# Sequence changes in a minibinder for autophagy-related protein 101

The target is autophagy-related protein 101 from Coccinellidae.

Target sequence: MNANTEILELSIESKQTDEALLSIFHTILFHRSVGKFSYNDDEKYEIGTIGYTDVECDFIDLTYVCLTSTELDQNVRREIGYFGELLRVNDAIGPNAGQISLEFFKKSPNRWLFQQDYIPWEVWTIRLDLLPTTAEQGQAMYREKVGELITEKILYITDVINRYENYTPKIPQKSELGTVFDTSYRDIQPYLFKFSYSVSGSSVPGISVGSSVKKLLRDTLSF

Starting binder sequence: DFAEEALEMIAELLVLLAEASNRRNSNARISREEVKEVLRFIVEVLAELVRSRRRRGSESRRERRRRFRRLRVRFFTIFGRYRRILRRFR

Co-folded model of the target and the binder:
Amino acid sequence: MNANTEILELSIESKQTDEALLSIFHTILFHRSVGKFSYNDDEKYEIGTIGYTDVECDFIDLTYVCLTSTELDQNVRREIGYFGELLRVNDAIGPNAGQISLEFFKKSPNRWLFQQDYIPWEVWTIRLDLLPTTAEQGQAMYREKVGELITEKILYITDVINRYENYTPKIPQKSELGTVFDTSYRDIQPYLFKFSYSVSGSSVPGISVGSSVKKLLRDTLSF
Amino acid sequence: DFAEEALEMIAELLVLLAEASNRRNSNARISREEVKEVLRFIVEVLAELVRSRRRRGSESRRERRRRFRRLRVRFFTIFGRYRRILRRFR
Repeated sequence: MNANTEILELSIESKQTDEALLSIFHTILFHRSVGKFSYNDDEKYEIGTIGYTDVECDFIDLTYVCLTSTELDQNVRREIGYFGELLRVNDAIGPNAGQISLEFFKKSPNRWLFQQDYIPWEVWTIRLDLLPTTAEQGQAMYREKVGELITEKILYITDVINRYENYTPKIPQKSELGTVFDTSYRDIQPYLFKFSYSVSGSSVPGISVGSSVKKLLRDTLSF
Repeated sequence: DFAEEALEMIAELLVLLAEASNRRNSNARISREEVKEVLRFIVEVLAELVRSRRRRGSESRRERRRRFRRLRVRFFTIFGRYRRILRRFR
């Protein structure tokens, strides 16, 4: 199965990176999360409500909608933090460029190996180029322009993410809920997702940072 | 220009409510609490429409554009999710 892929490109200052990525990924996750499932039998279910709030950015003139799940927000911030640390290391050596991906997947049984295959079905990739710091006199105007840029990306996401021709997994039976949705959150159930990233140039295959490297960075940086 | 977009937003929200009210025995549907949220959002859009019709006083063009962007982001983020729920969880 070929995953649906979307690529967004951003050129912003280093101090704006976290909020730009937070706004984009939280918008995607807003559309890829539901409230808790409540099954009446194996196939009949109801979906709980979700909470959301506005989040106002500090370094970008932007307010975006975010799910009120503290657990989800902490996870997204952790992954963005790992990416940001890697960008700073790469900045010392080479170009200020990298990419971070949010991948939605499902688990399917691989009975031959007695383990589950992870099958990606949608991938959002943000390609990031870091710009030099703007002079202080122009920073208010630049914050506004970046806010307009990110708004355009958010509106693009909201336009394409729910197109009916896009694949999303079938809603599973009760016993298989965890093969499609992450049931570990208190109040919401997002589709299963993971982050990946690399920090080499956007036009050349770069060093990909997998889960093993994420673990090493986490252990080293004490997040 | 804002007034036309605000009326379109209200019309789409009313269509969403009509779709939600016509769903019976669905596997998933917009809950009563979510219907209340849509209604609150309609009130919010109407409040902005009334505010935009007032004679311009102390508010700058930049401030009005900022409020506009915020409203548009909220509308398209929230509305898109409710439509997805109605379409995918039927």

All structures and binding outcomes described here are computed predictions, with no affinity measurements behind them.

## 1. R88->S

The change R88->S, near the end of the binder's third helix, leaves predicted binding about the same. The arginine hydrogen-bonds to target T168 and to the backbone of target R163, Y164 and N166, whereas the short serine makes no lasting contact. This polar network therefore appears dispensable. The starting design remains the parent sequence.

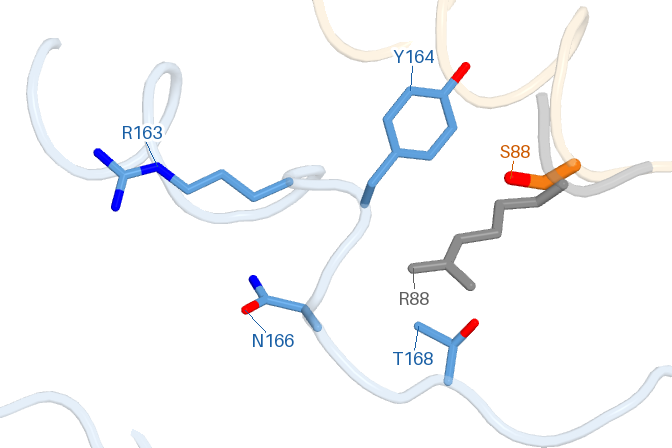
R88->S beside target R163, Y164, N166 and T168, with the old side chain in gray, the new one in orange and target residues in blue. Here and below, any dashes link polar atoms that lie close in one sampled model; the text counts only contacts that most of the models share.

## 2. R62->I

With R62->I in the third helix, predicted binding is essentially unchanged. Isoleucine still lies against target E144 but cannot form the arginine's salt bridge to it. Binder R69 gains a salt bridge with target E148, which may offset the loss. The change is not kept.

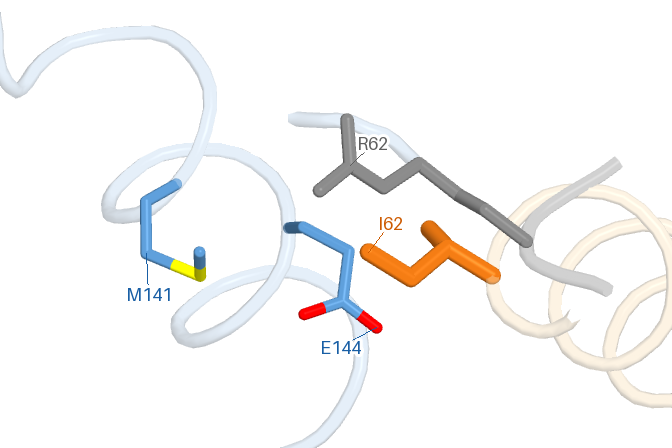
R62->I with target M141 and E144.

## 3. R66->K and F76->Q

Combining R66->K and F76->Q in the third helix makes little difference to predicted binding. Lysine stays against target D61, but its salt bridge moves to target E56. Glutamine touches target L155 and T158 as phenylalanine does, suggesting that this contact does not require a ring. Nearby ion pairs rearrange: binder R62 trades target E144 for D61, while binder R65 and R69 lose their bridges to target E148 and D61, respectively. Neither change is retained.

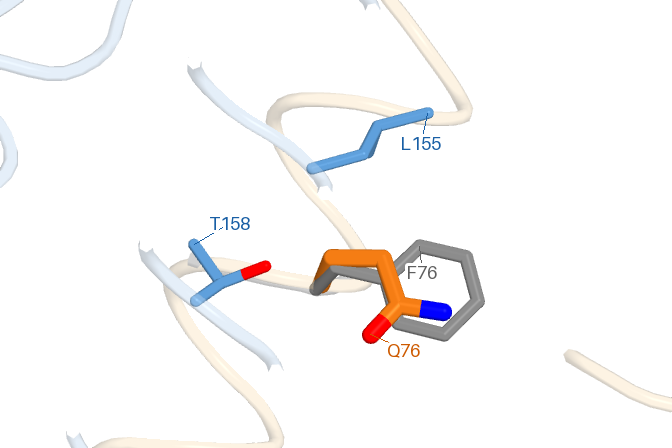
F76->Q with target L155 and T158.

## 4. R88->L and F89->S

The variant carrying R88->L and F89->S, at the end of the third helix, has predicted binding similar to that of the parent sequence. Leucine gives up the arginine's hydrogen bonds and only grazes target Y45 and I47. Serine loses the phenylalanine's nonpolar contacts with target V34, Y45, I47 and I171. Tolerance of both losses suggests that this end of the helix contributes little. The parent sequence stands.

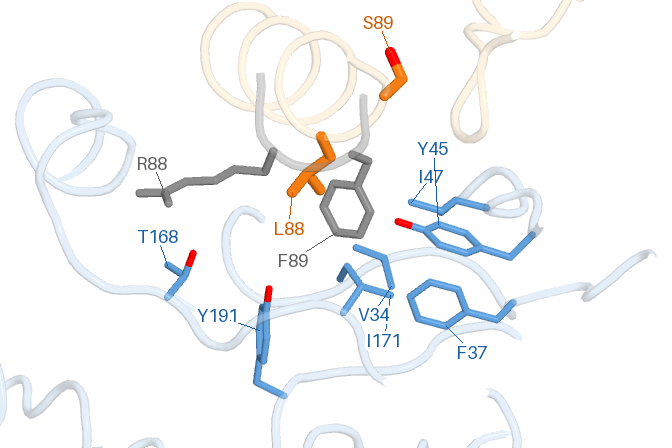
R88->L and F89->S with target V34, F37, Y45, I47, T168, I171 and Y191.

## 5. R65->W

Predicted binding holds level after R65->W in the third helix. The arginine forms salt bridges with target E144 and E148, while the uncharged tryptophan merely brushes E148. Ion pairs on a protein surface compete with water and often yield little net energy, which may explain the tolerance. The change is set aside.

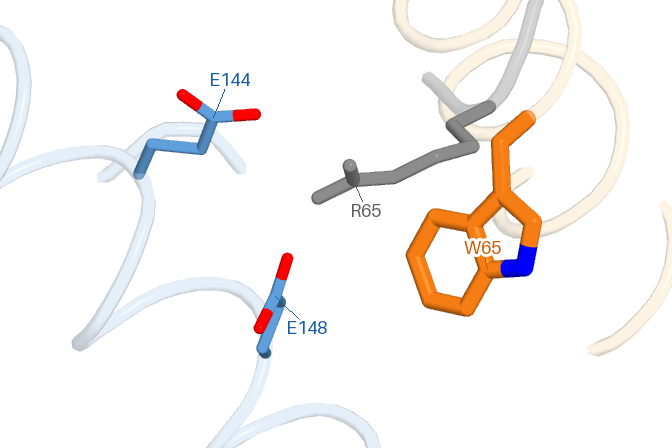
R65->W with target E144 and E148.

## 6. T77->W

The change T77->W, also in the third helix, makes predicted binding much weaker. Threonine rests against target F30 and V65, with a backbone hydrogen bond to target H31. Tryptophan keeps the nonpolar contacts and reaches target Y52, but the hydrogen bond disappears. Binder R74 also loses its packing against target D54, and binder I78 its packing against Y52. The bulky ring probably disturbs how the helix sits on the target. The parent sequence keeps T77.

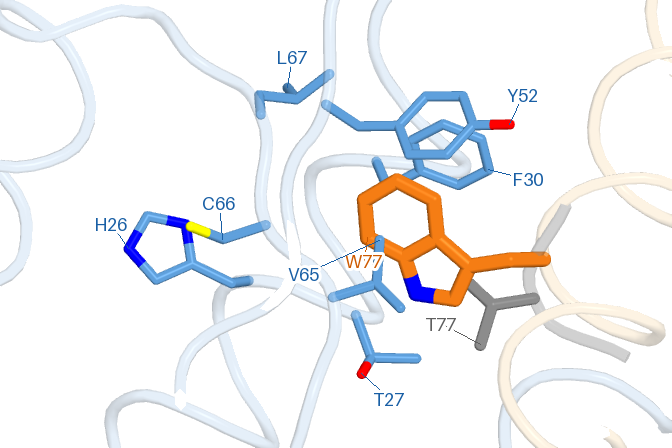
T77->W with target H26, T27, F30, Y52, V65, C66 and L67.

## 7. E34->L

Predicted binding is stronger with E34->L, in the binder's second helix. The glutamate lies against target T49, yet the leucine has no persistent target contact. Elsewhere, binder I30 meets target I47, binder E33 takes up the contact with T49, and binder R69 forms a salt bridge with target E148. Binder N27 leaves target Y45, and binder R88 loses its hydrogen bonds to the backbone of target R163 and Y164.

The leucine's own contacts do not explain the gain. Removing a charge or stabilizing the helix may help neighboring residues settle against the target. This variant becomes the parent sequence.

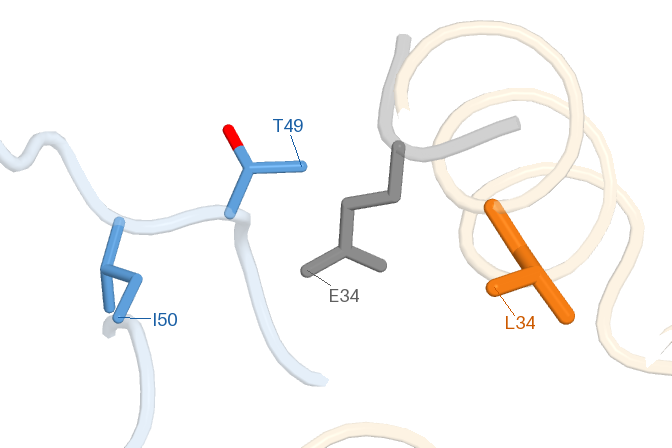
E34->L with target T49 and I50.

## 8. R66->N

Introducing R66->N in the third helix has no appreciable effect on predicted binding. The arginine's salt bridge and packing with target D61 give way to glancing contacts between asparagine and target D61 and E144. Binder R69 also loses its bridge to D61, so charge pairing with this aspartate seems optional. The change is not carried forward.

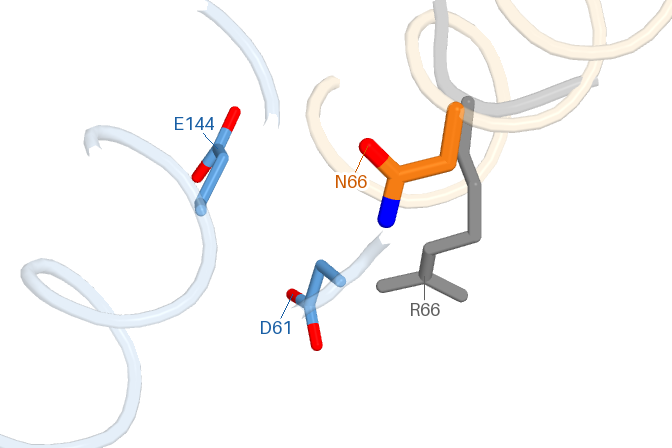
R66->N with target D61 and E144.

## 9. R81->Y and R90->L

Together, R81->Y in the third helix and R90->L at the binder's C terminus give stronger predicted binding. Tyrosine preserves the arginine's contacts with target F30 and I50 but drops its hydrogen bonds to the backbone of target F30 and S33. An aromatic ring plausibly suits these nonpolar neighbors better than a charged group does.

Binder R90 lies against target Y45 and makes a backbone hydrogen bond to it, whereas L90 has no stable contact. The binder loop engages Y45 instead: N27 and R29 form backbone-to-backbone hydrogen bonds with it, much as paired strands do, and A28 rests against it. Binder I30, E33 and E37 lose interactions with target I47, T49 and Y52, respectively. The gain cannot be assigned to either change alone, and both enter the parent sequence.

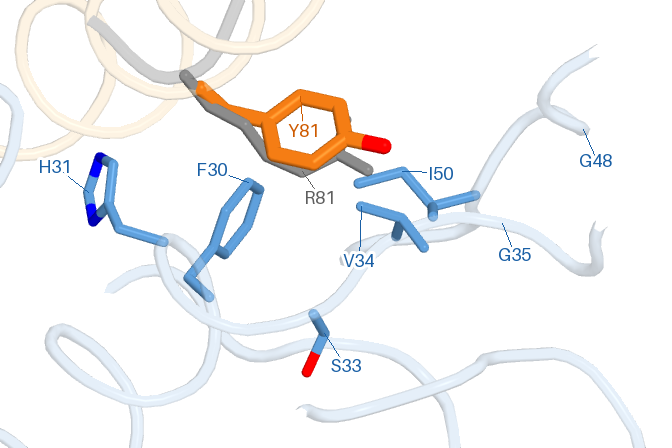
R81->Y with target F30, H31, S33, V34, G35, G48 and I50.

## 10. R67->S and R84->G

Pairing R67->S with R84->G in the third helix leaves predicted binding where it was. Binder position 67 makes no sustained target contact with either residue. Binder R84 hydrogen-bonds to the backbone of target H31 and S33 and lies against H31 and N162, but it is also near the positive charge of target R32. Glycine keeps only a faint contact with N162, and binder G80 loses its backbone hydrogen bond to that residue. Relief of repulsion may balance these losses. Neither change is adopted.

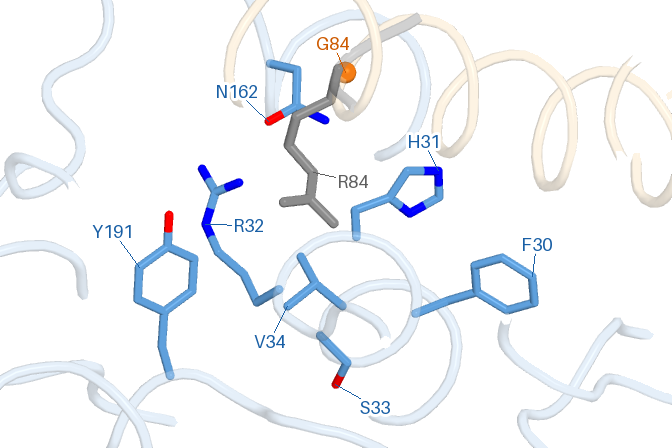
R84->G with target F30, H31, R32, S33, V34, N162 and Y191.

## 11. D1->G and Y82->F

Predicted binding scarcely moves with D1->G at the N terminus and Y82->F in the third helix. Neither aspartate nor glycine at binder position 1 engages the target, and either ring at position 82 only skims target Y52. Both positions appear peripheral to the interface, and the parent sequence is retained.

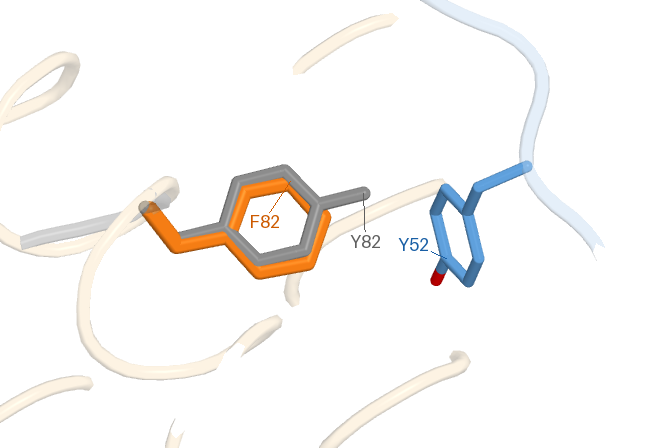
Y82->F with target Y52.

## 12. T77->Y

With T77->Y in the third helix, predicted binding is weaker. Tyrosine keeps the threonine's contacts with target F30 and V65 and its backbone hydrogen bond to H31. It adds packing against target T27, H31 and I154, along with hydrogen bonds to T27 and to the backbone of H26, T27 and V65. Binder V73, one helical turn away, loses contact with target Y64 and I154.

As with tryptophan, a large ring seems to fit at the expense of its neighbors, so a richer set of contacts need not improve the prediction. The parent sequence again keeps T77.

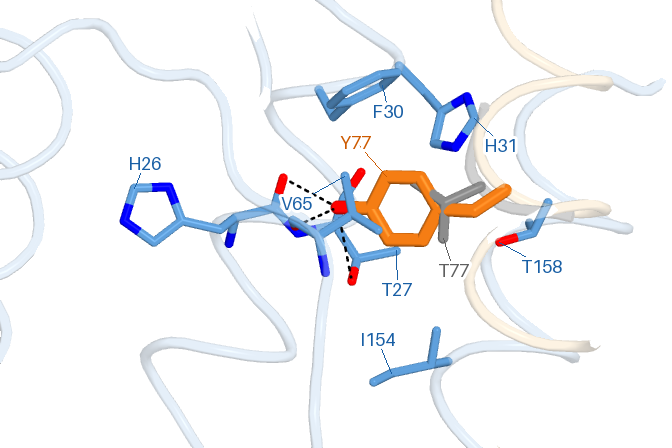
T77->Y with target H26, T27, F30, H31, V65, I154 and T158.

## 13. R70->K

The change R70->K in the third helix yields comparable predicted binding. Both side chains are long and positively charged, and both rest against target T63, so arginine's guanidinium group appears unnecessary here. The change is not kept.

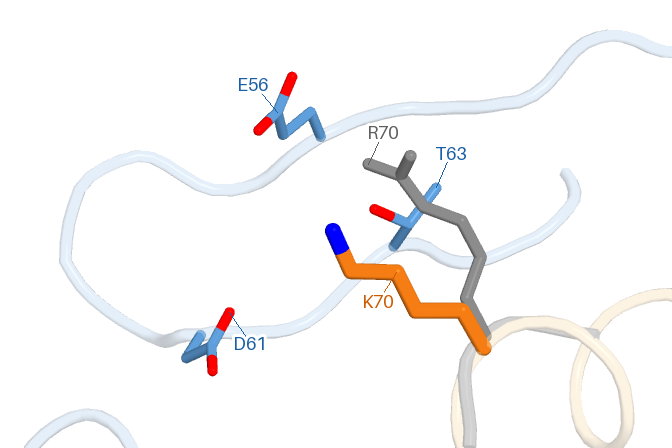
R70->K with target E56, D61 and T63.

## 14. E33->G and R70->K

When E33->G in the second helix accompanies R70->K in the third, predicted binding is again about equal to that of the parent sequence. Glutamate and glycine alike make only marginal contact with target T49. Lysine now just grazes target T63, and binder V73 loses contact with target Y64, without evident cost. Neither change goes forward.

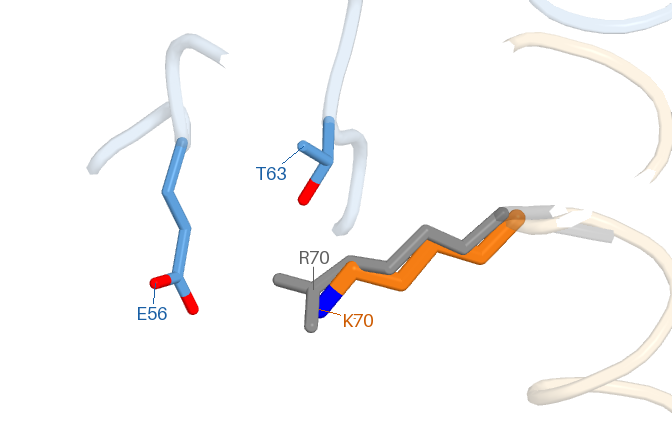
R70->K with target E56 and T63.

## 15. F89->Y

For F89->Y, at the end of the third helix, predicted binding shows no clear shift. Phenylalanine contacts target I47. Tyrosine also reaches target V34 and I171, hydrogen-bonds to target Y191 and makes a backbone hydrogen bond to target Y45. Binder R88 meanwhile trades Y191 for the backbone of target R163, Y164 and N166. As in variant 4, contacts at this end seem to carry little weight. The parent sequence keeps F89.

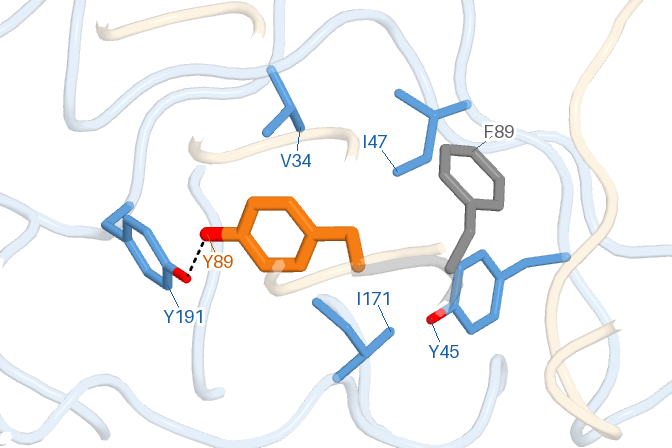
F89->Y with target V34, Y45, I47, I171 and Y191, with the old binder superimposed on the new pose.

## 16. S31->G

The change S31->G, in the loop before the second helix, is neutral for predicted binding. Serine lightly touches target E46 and I47, and glycine brushes only E46, so the side chain probably has little to contribute. The parent sequence stays in place.

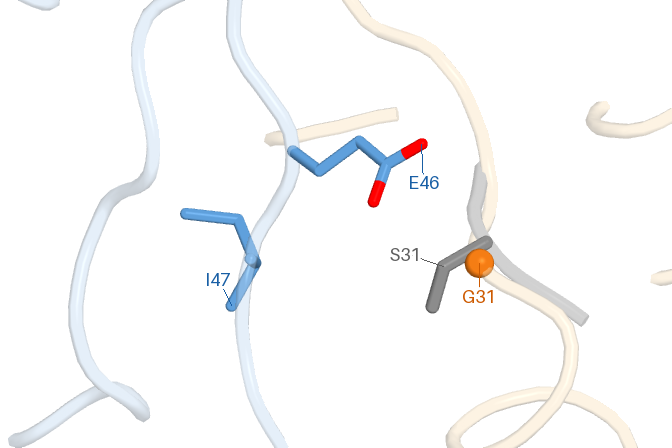
S31->G with target E46 and I47.

## 17. Y81->F

After Y81->F in the third helix, predicted binding remains much the same. Phenylalanine lies against target F30 and I50 just as tyrosine does, suggesting that the ring supplies this contact and the hydroxyl adds little. The change is not retained.

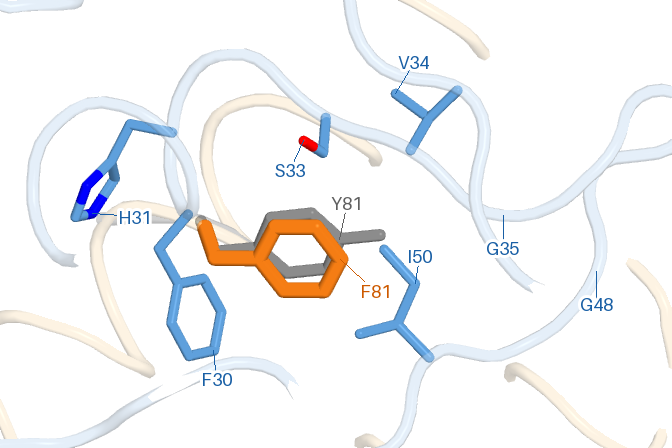
Y81->F with target F30, H31, S33, V34, G35, G48 and I50.

## The final design and what the predictions favor

The best design is variant 9, which carries E34->L, R81->Y and R90->L. Its interface is modelled with confidence, and its predicted binding is much stronger than that of the starting design.

Final binder sequence: DFAEEALEMIAELLVLLAEASNRRNSNARISRELVKEVLRFIVEVLAELVRSRRRRGSESRRERRRRFRRLRVRFFTIFGYYRRILRRFL

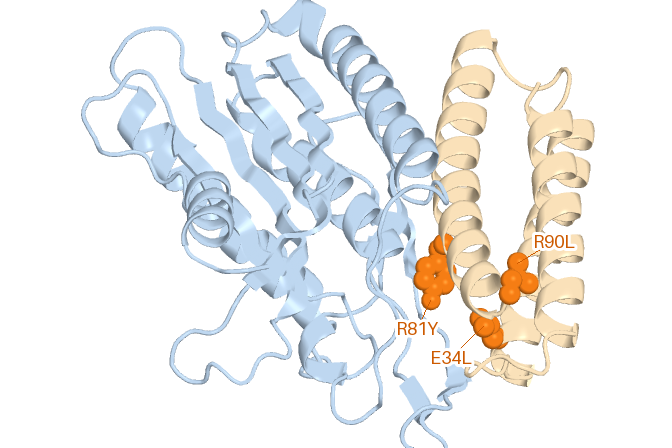
The whole final complex, with the target in pale blue, the binder in pale orange and side chains that differ from the start as orange spheres.

The predictions favor a binder whose third helix fits closely against the target's nonpolar surface. Binder position 77, against target F30 and V65, is the most sensitive one tested: compact threonine is preferred, and large aromatic side chains are best avoided. Binder position 81, against target F30 and I50, takes tyrosine or phenylalanine equally well. Binder V73 contacts target Y64, T151 and I154, and binder I78 contacts target Y52, although neither position is varied.

Outside this core, the favored design pairs the backbone of binder N27 and R29 with target Y45. It has leucine in place of charged residues at binder positions 34 and 90. Any benefit from these leucines is probably indirect, and that at position 90 is not separated from R81->Y.

Binder arginines complement target D54, D61, E144 and E148, but those at positions 62, 65 and 66 can each be replaced with little predicted cost. Binder positions 76, 84, 88 and 89 are also tolerant of the changes tried. Overall, the predictions favor preserving the fit around binder T77 over adding contacts that crowd it.